# Shaping a minibinder against the copper chaperone PCu(A)C

Target, PCu(A)C from Pseudomonadota: MTSIRFLTAIAAGLLLSANAVAQPPQVAIESPWVRASVPQQQATGAFMRLTARADLRLVAARSEVAAATEVHEMAMQGQMMRMRQIPSVALPRGRTVALAPGGYHVMLIGLKRPLSAGESVPLTLVFEDAAGRRDERTVQAEVRALGAGAP

Starting binder, 68 residues: DEFEMWFLDPNLTADELFIIAFFGFVDKRTIEAAKAAGASEKDIEKLEEKAEKMYELLLKELKKAAAQ

Computed backbone of the complex, before any changes:
Amino acid sequence: MTSIRFLTAIAAGLLLSANAVAQPPQVAIESPWVRASVPQQQATGAFMRLTARADLRLVAARSEVAAATEVHEMAMQGQMMRMRQIPSVALPRGRTVALAPGGYHVMLIGLKRPLSAGESVPLTLVFEDAAGRRDERTVQAEVRALGAGAP
Amino acid sequence: DEFEMWFLDPNLTADELFIIAFFGFVDKRTIEAAKAAGASEKDIEKLEEKAEKMYELLLKELKKAAAQ
Repeated sequence: MTSIRFLTAIAAGLLLSANAVAQPPQVAIESPWVRASVPQQQATGAFMRLTARADLRLVAARSEVAAATEVHEMAMQGQMMRMRQIPSVALPRGRTVALAPGGYHVMLIGLKRPLSAGESVPLTLVFEDAAGRRDERTVQAEVRALGAGAP
Repeated sequence: DEFEMWFLDPNLTADELFIIAFFGFVDKRTIEAAKAAGASEKDIEKLEEKAEKMYELLLKELKKAAAQ
């Protein structure tokens, strides 16, 4: 009985058609937010949760509100905090990775204006796969008040 | 490049410590860049004074937010 192959091909064709019309994003970006700044503050952090559909890395970001960005890792060791710039955040397929205070974050540097709680700022994230292919996503990040926790 | 800071104030939350470290990291890099560019000791002292004033403002704003 060779008819099973024809049924499989029809089902595969339908799946390809759905993906071609309305493909889900390779990375789900949840609850993007930016910490509000006081006047003259030159930098702030951007935070979110990321779930990739494939093995990816977050390699860069940018926003019109900042002159530059960096990807950082912060860790507490007792009463000592360590912070460093890192080249990327690994996004293993299917695992939610948090960018949160006290951990991974995007640093916005050279803020062009104060950021006030309640406004929305654009944030473009750059993802890279193992082959070095890049994909960009722009989200609107909520600016949250100083002292507010992650949503 | 790694930035380290010891926190001795038991009344600071993790979010407050993160914000202070964020500020300290930027200030350290700004001062190091100025030194590498040959800035005078007077110019470095102005940068350090500006950093201290910004730190005081940040602490004031954080304590105000915590009181809400």

The site combines a methionine-rich stretch of β-sheet with neighbouring loops. The binder's strand pairs with the target's backbone at Met81 and Met83. Its first helix lays Phe18, Phe22 and Phe25 across the sheet, between the target's Arg35 and Glu70, and its second helix reaches the target loop around Val38 and Gln40.

Every structure and every effect on binding described here is computed, not measured. Each mutant is built on the incumbent, the best design so far, and compared with it.

## The first helix near the target's Glu70

We assess Arg29Gly; the binder is predicted to underperform the incumbent. Arg29, on the first helix, forms a salt bridge with the target's Glu70, whereas the glycine mutant cannot be placed reliably on the target. Losing the charge pair is a likely cause, and glycine may also loosen the helix.

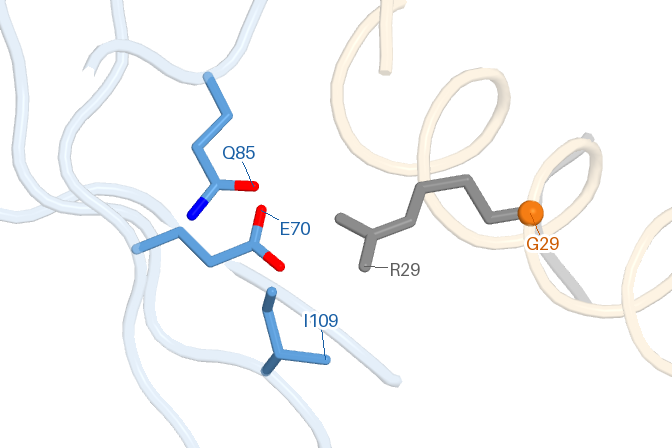
Arg29Gly, with the old side chain in gray, the new residue in orange, and the target's Glu70, Gln85 and Ile109 in blue. Only one of the repeated predictions is pictured each time, with dashes for its possible hydrogen bonds; the discussion ignores those that don't recur across predictions.

The Phe25Trp mutation leaves predicted affinity about where it was. Both rings rest against the target's His72, Met83 and Met107, so this patch appears to have room for the larger indole. Elsewhere, the target's Leu146 trades contact with the binder's Ala65 for contact with Ile19. The incumbent stays.

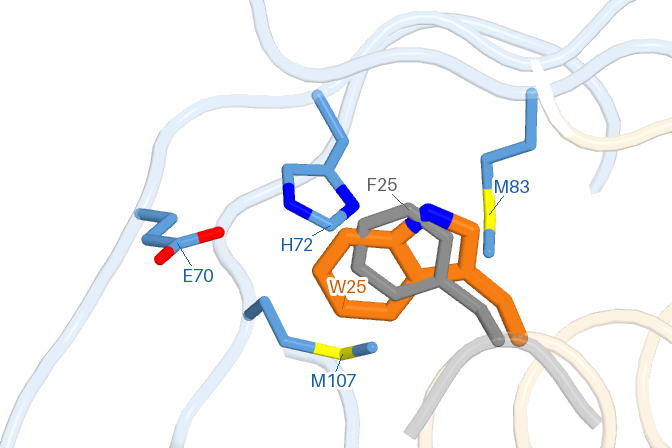
Phe25Trp beside the target's Glu70, His72, Met83 and Met107.

The expected effect of Arg29Asn on affinity is detrimental. The arginine that paired with the target's Glu70 is gone, and again no dependable binding arrangement emerges. Asparagine is polar but short and neutral, which suggests that the position needs reach, positive charge or both. Arg29 is retained.

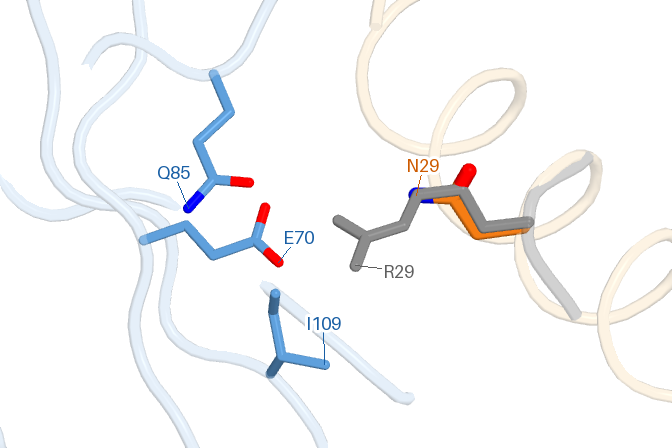
Arg29Asn with the target's Glu70, Gln85 and Ile109.

## The second helix beside the target's Val38

With Leu57Lys, the binder is predicted to outperform the incumbent, and takes its place. Leu57 only grazes the target's Val38 and Pro39, and lysine makes no lasting contact in this model, so the contacts do not explain the gain. A charged side chain may simply suit a fairly exposed position.

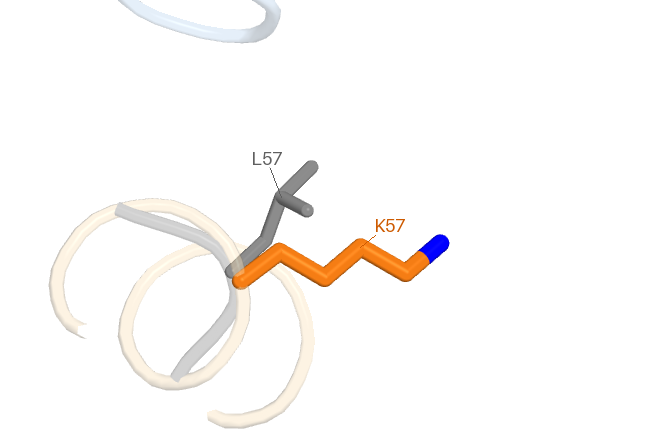
Leu57Lys, with the old binder overlaid on the new pose and no target residue near enough to draw.

## The first helix across the sheet

The Phe25Met mutation compromises predicted affinity and is set aside. Methionine meets the same target residues as the ring, His72, Met83 and Met107, and the binder's Asp1 even adds a backbone hydrogen bond to the target's Gln85. A broad, rigid ring probably covers this patch better than a flexible chain.

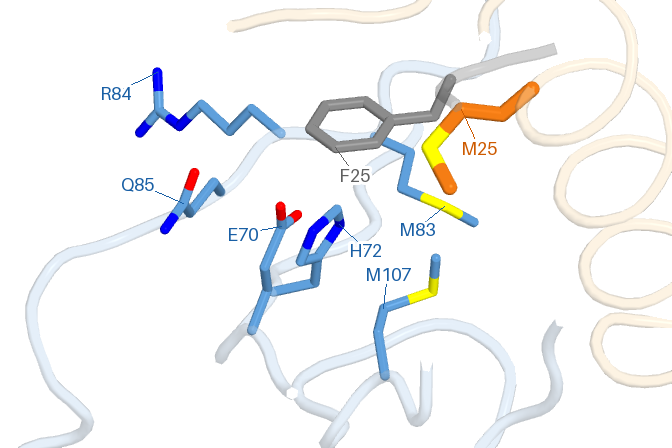
Phe25Met among the target's His72, Met83, Met107 and their neighbours.

The modelled effect of Phe25Trp/Thr30Lys is beneficial, and this mutant becomes the incumbent. Trp25 keeps the phenylalanine's partners, extends to the target's Arg84 and Gln85, and hydrogen-bonds to its Glu70, as an indole NH can and a phenyl ring cannot. Lys30 hydrogen-bonds to the target's Gln42, where threonine had no stable partner. Tryptophan alone was neutral in an earlier background and lysine is untested alone, so the credit belongs to the pair.

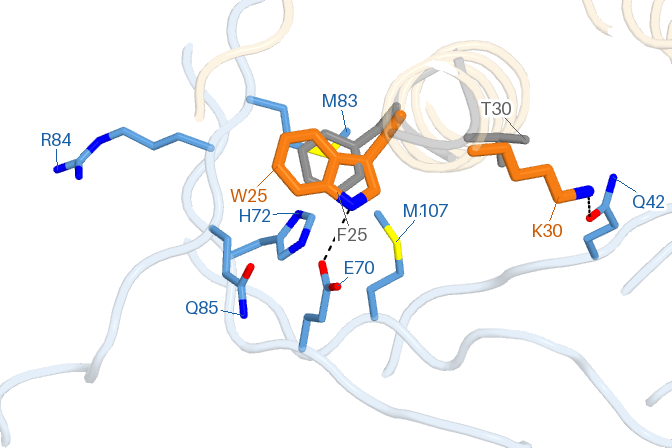
Phe25Trp/Thr30Lys with target residues including Gln42, Glu70, His72, Met83 and Gln85.

We assess Phe18Pro/Trp25Met; the binder is predicted to fall far below the incumbent. Pro18 gives up the target's Phe47 and His105 while picking up Met81 and Gly102, and Met25 loses the hydrogen bond to the target's Glu70. The whole binder shifts, and the target's Met83 pairs with the backbone of binder Met5 instead of Phe3. Proline may distort the helix, but losing the ring at position 25 could also contribute.

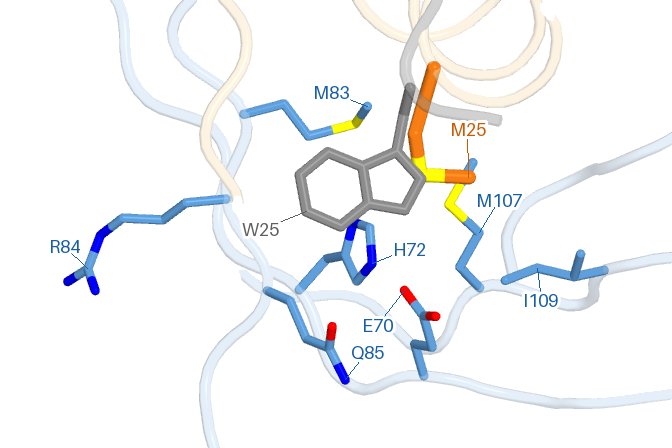
Trp25Met with target residues including Glu70, His72, Met83, Met107 and Ile109.

## The binder's N-terminus and the adjoining sheet

The Glu4Ala mutation spares predicted affinity, and the incumbent stands. Glu4, on the binder's strand, lies against the target's Met80 and forms a salt bridge with its Arg82; alanine merely brushes Met81 and Arg82. The strand presumably relies more on backbone pairing than on this side chain.

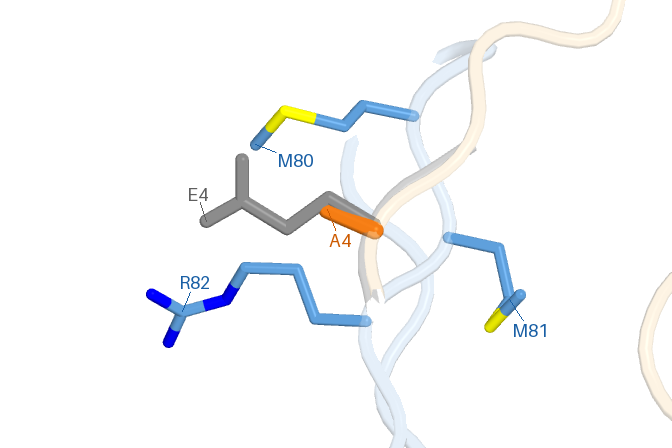
Glu4Ala opposite the target's Met80, Met81 and Arg82.

The expected effect of Asp1Glu/Trp25Thr is severely detrimental, and neither mutation is kept. Binder residue 1 hardly engages the target in either form. Thr25, however, retains only the target's Met107 from tryptophan's broad footprint, and the binder's Phe3 and Phe7 lose their packing against the target's Met81. A small, β-branched residue probably leaves the patch underfilled, although the two mutations are not separated.

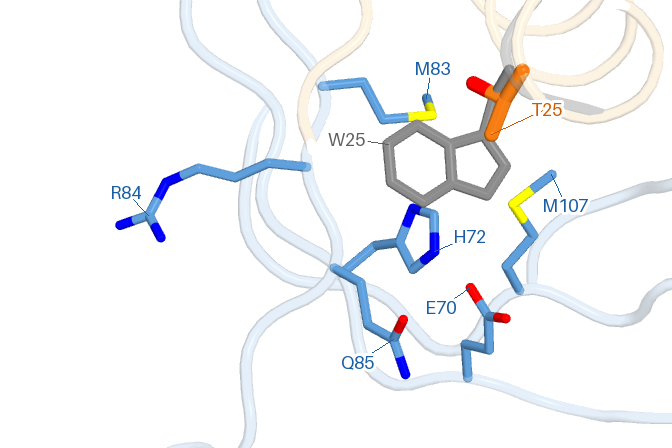
Trp25Thr with the target's Glu70, His72, Met83, Arg84, Gln85 and Met107.

## The target's Arg35 and the loop beyond

With Phe18Glu, the binder is predicted to outperform the incumbent, and the mutation is carried forward. Phe18 sits against the target's Phe47, Met74, Pro101 and His105; glutamate instead forms a salt bridge with the target's Arg35. A well-placed charge seems to be worth more here than the ring's packing.

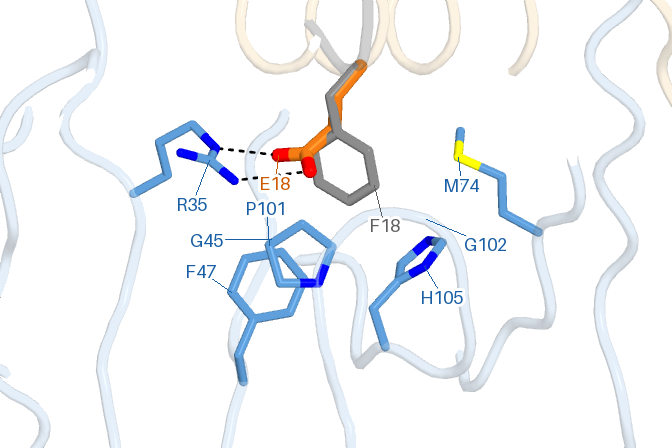
Phe18Glu with target residues including Arg35, Phe47, Met74, Pro101 and His105.

The Phe22Ile/Glu61Met mutations sharply compromise predicted affinity and are dropped. Ile22 still meets the target's Ala43, Thr44 and Met107 but misses Gly45, Met83 and His105, and the binder's Glu18 loses its salt bridge. On the second helix, Met61 touches the target's Val38 and Pro39 just as glutamate did. Position 22 is the likelier, though unproven, cause: a glycine in a sheet leaves a hollow that a flat ring covers well.

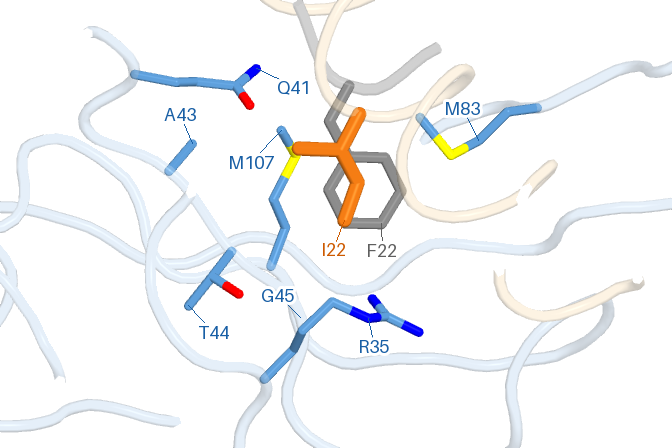
Phe22Ile with target residues including Ala43, Thr44, Gly45, Met83 and Met107.

The computed effect of Leu58Asp on affinity is strongly detrimental, so leucine stays. From the second helix, Leu58 leans on the target's Gln41, while aspartate only skims the loop from Val38 to Gln41. The binder's Ile19 and Lys57 also lose contacts with that loop. A short, charged residue may upset the packing that presents both helices to it.

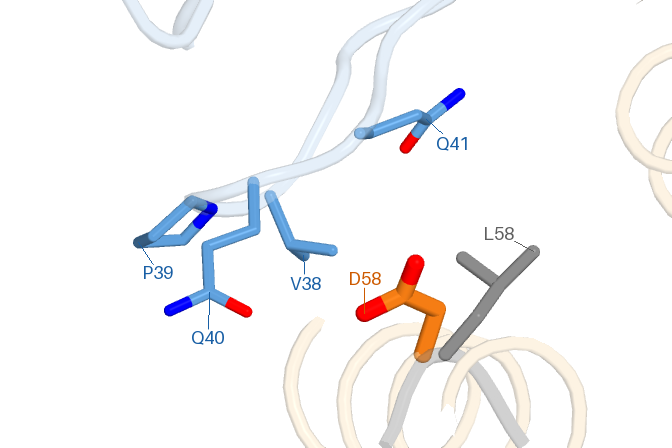
Leu58Asp beside the target's Val38, Pro39, Gln40 and Gln41.

## The paired strand and the first helix

We assess Phe3Tyr/Trp25Met; the binder is predicted to underperform the incumbent. Tyr3 preserves both the packing against the target's Met81 and the backbone bond to its Met83. Met25 keeps the target's His72, Met83 and Met107 but lets go of Glu70 and Gln85. Since methionine alone fared worse than phenylalanine here, it is the more plausible culprit.

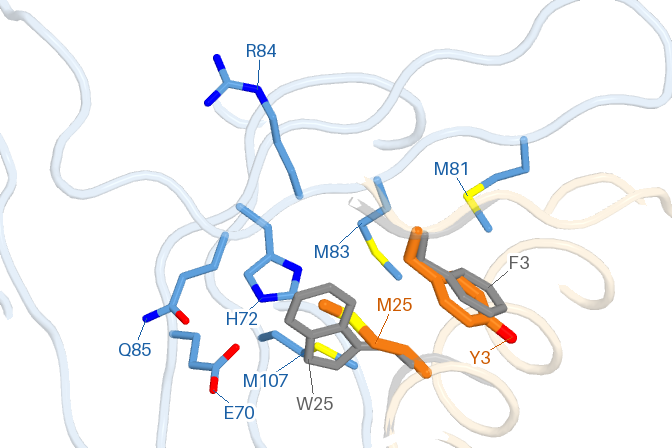
Phe3Tyr/Trp25Met with target residues including Glu70, His72, Met81, Met83 and Gln85.

The Glu2Asp/Lys30Thr mutations spare predicted affinity, leaving the incumbent in place. Asp2 maintains glutamate's salt bridge to the target's Arg82, while Thr30 forfeits the hydrogen bond to the target's Gln42. That bond looks dispensable in this setting, a caution against assigning the earlier joint gain to Lys30 alone.

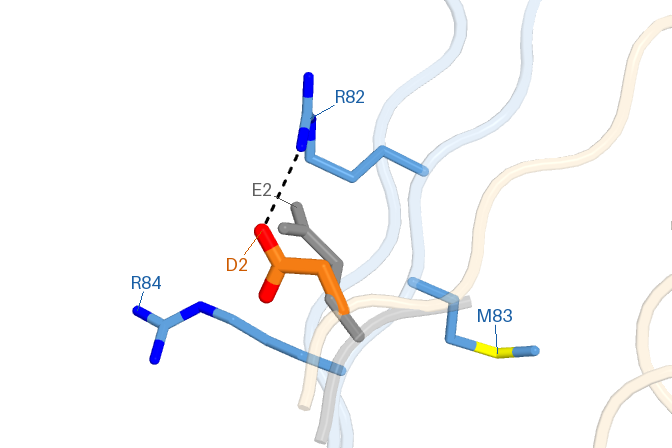
Glu2Asp beside the target's Arg82, Met83 and Arg84.

No appreciable effect on affinity is expected from Trp6Glu, and it is not adopted. Both side chains lie along the target's Gln79 and Met80. Their very different chemistry suggests that this strand position makes few demands.

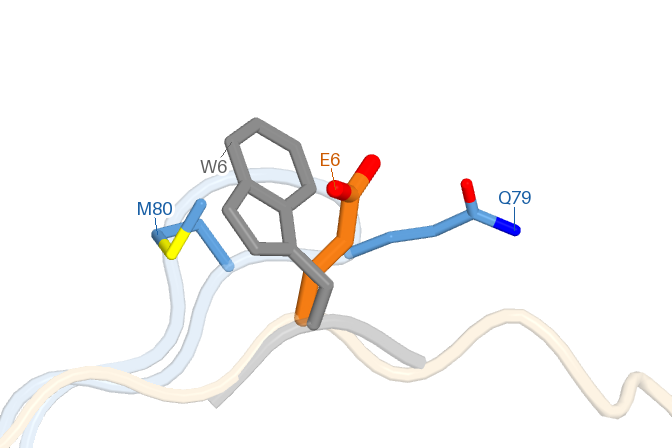
Trp6Glu next to the target's Gln79 and Met80.

With Val26Thr, the binder is predicted to perform like the incumbent, which remains. Val26 lies just within reach of the target's Gln42, Ala43 and Ile109. Threonine settles against Ile109, while the binder's Glu2 slips off the target's Arg84. The similar shapes of valine and threonine probably account for the tolerance.

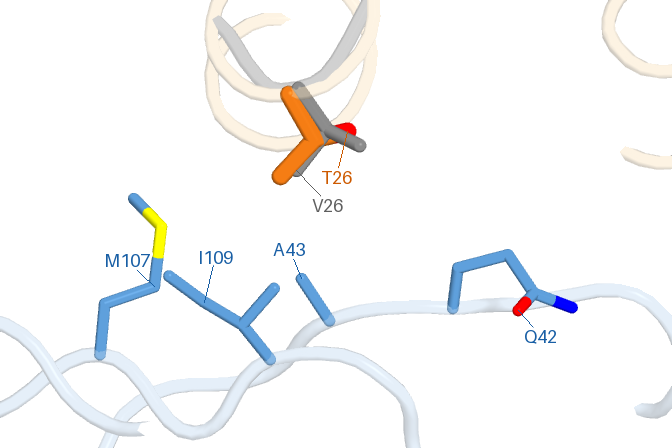
Val26Thr with the target's Gln42, Ala43, Met107 and Ile109.

The Glu4Trp/Ile19Glu mutations greatly compromise predicted affinity and are rejected. Trp4 keeps the contacts with the target's Met80 and Arg82. Ile19 nestles among the target's Arg35, Gln41 and Leu146; glutamate gains a salt bridge to Arg35 and a hydrogen bond to Gln41 but leaves Leu146. With the binder's Asp15 and Glu18 already at that arginine, another acid may crowd like charges while removing useful nonpolar surface. A cost from Trp4 cannot be excluded.

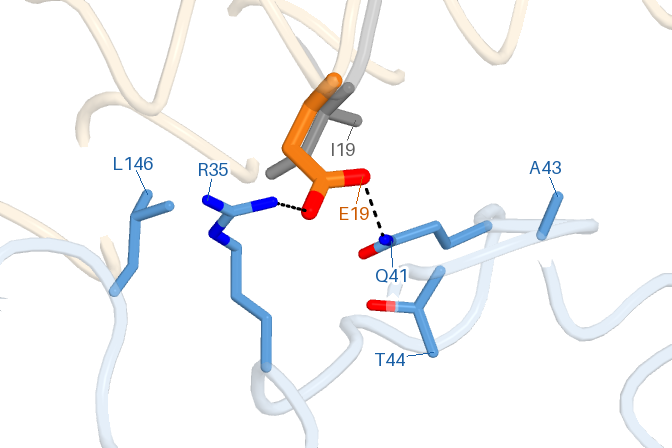
Ile19Glu with the target's Arg35, Gln41, Ala43, Thr44 and Leu146.

## The whole interface

The best design carries Phe18Glu/Phe25Trp/Thr30Lys/Leu57Lys. It is predicted to bind far better than the start, and its interface is modelled with confidence.

Final binder: DEFEMWFLDPNLTADELEIIAFFGWVDKRKIEAAKAAGASEKDIEKLEEKAEKMYEKLLKELKKAAAQ

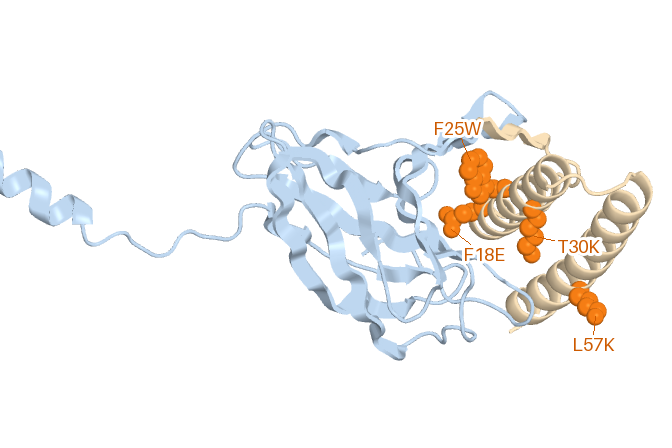
The final complex, with the target in pale blue, the binder in pale orange, and side chains that differ from the start as orange spheres.

The predictions favor a binder whose backbone pairs with the target's Gln79, Met81 and Met83, and whose first helix sets aromatic rings on the sheet: Phe22 over the target's Gly45, and tryptophan or phenylalanine at position 25 against its His72, Met83 and Met107. Complementary charges flank these rings, with binder Arg29 facing target Glu70, and binder Asp15 and Glu18 facing target Arg35. Near the target's Gln41, they favor nonpolar Leu58 and probably Ile19, while lysine is preferred to leucine at binder position 57.

Binder positions 2, 4, 6, 26 and 30 appear to allow some variation. The predictions argue against short, neutral residues at 29, methionine at 25 and aspartate at 58. On the less direct evidence of double mutants, they also disfavor proline at 18, another acid at 19, isoleucine at 22 and threonine at 25.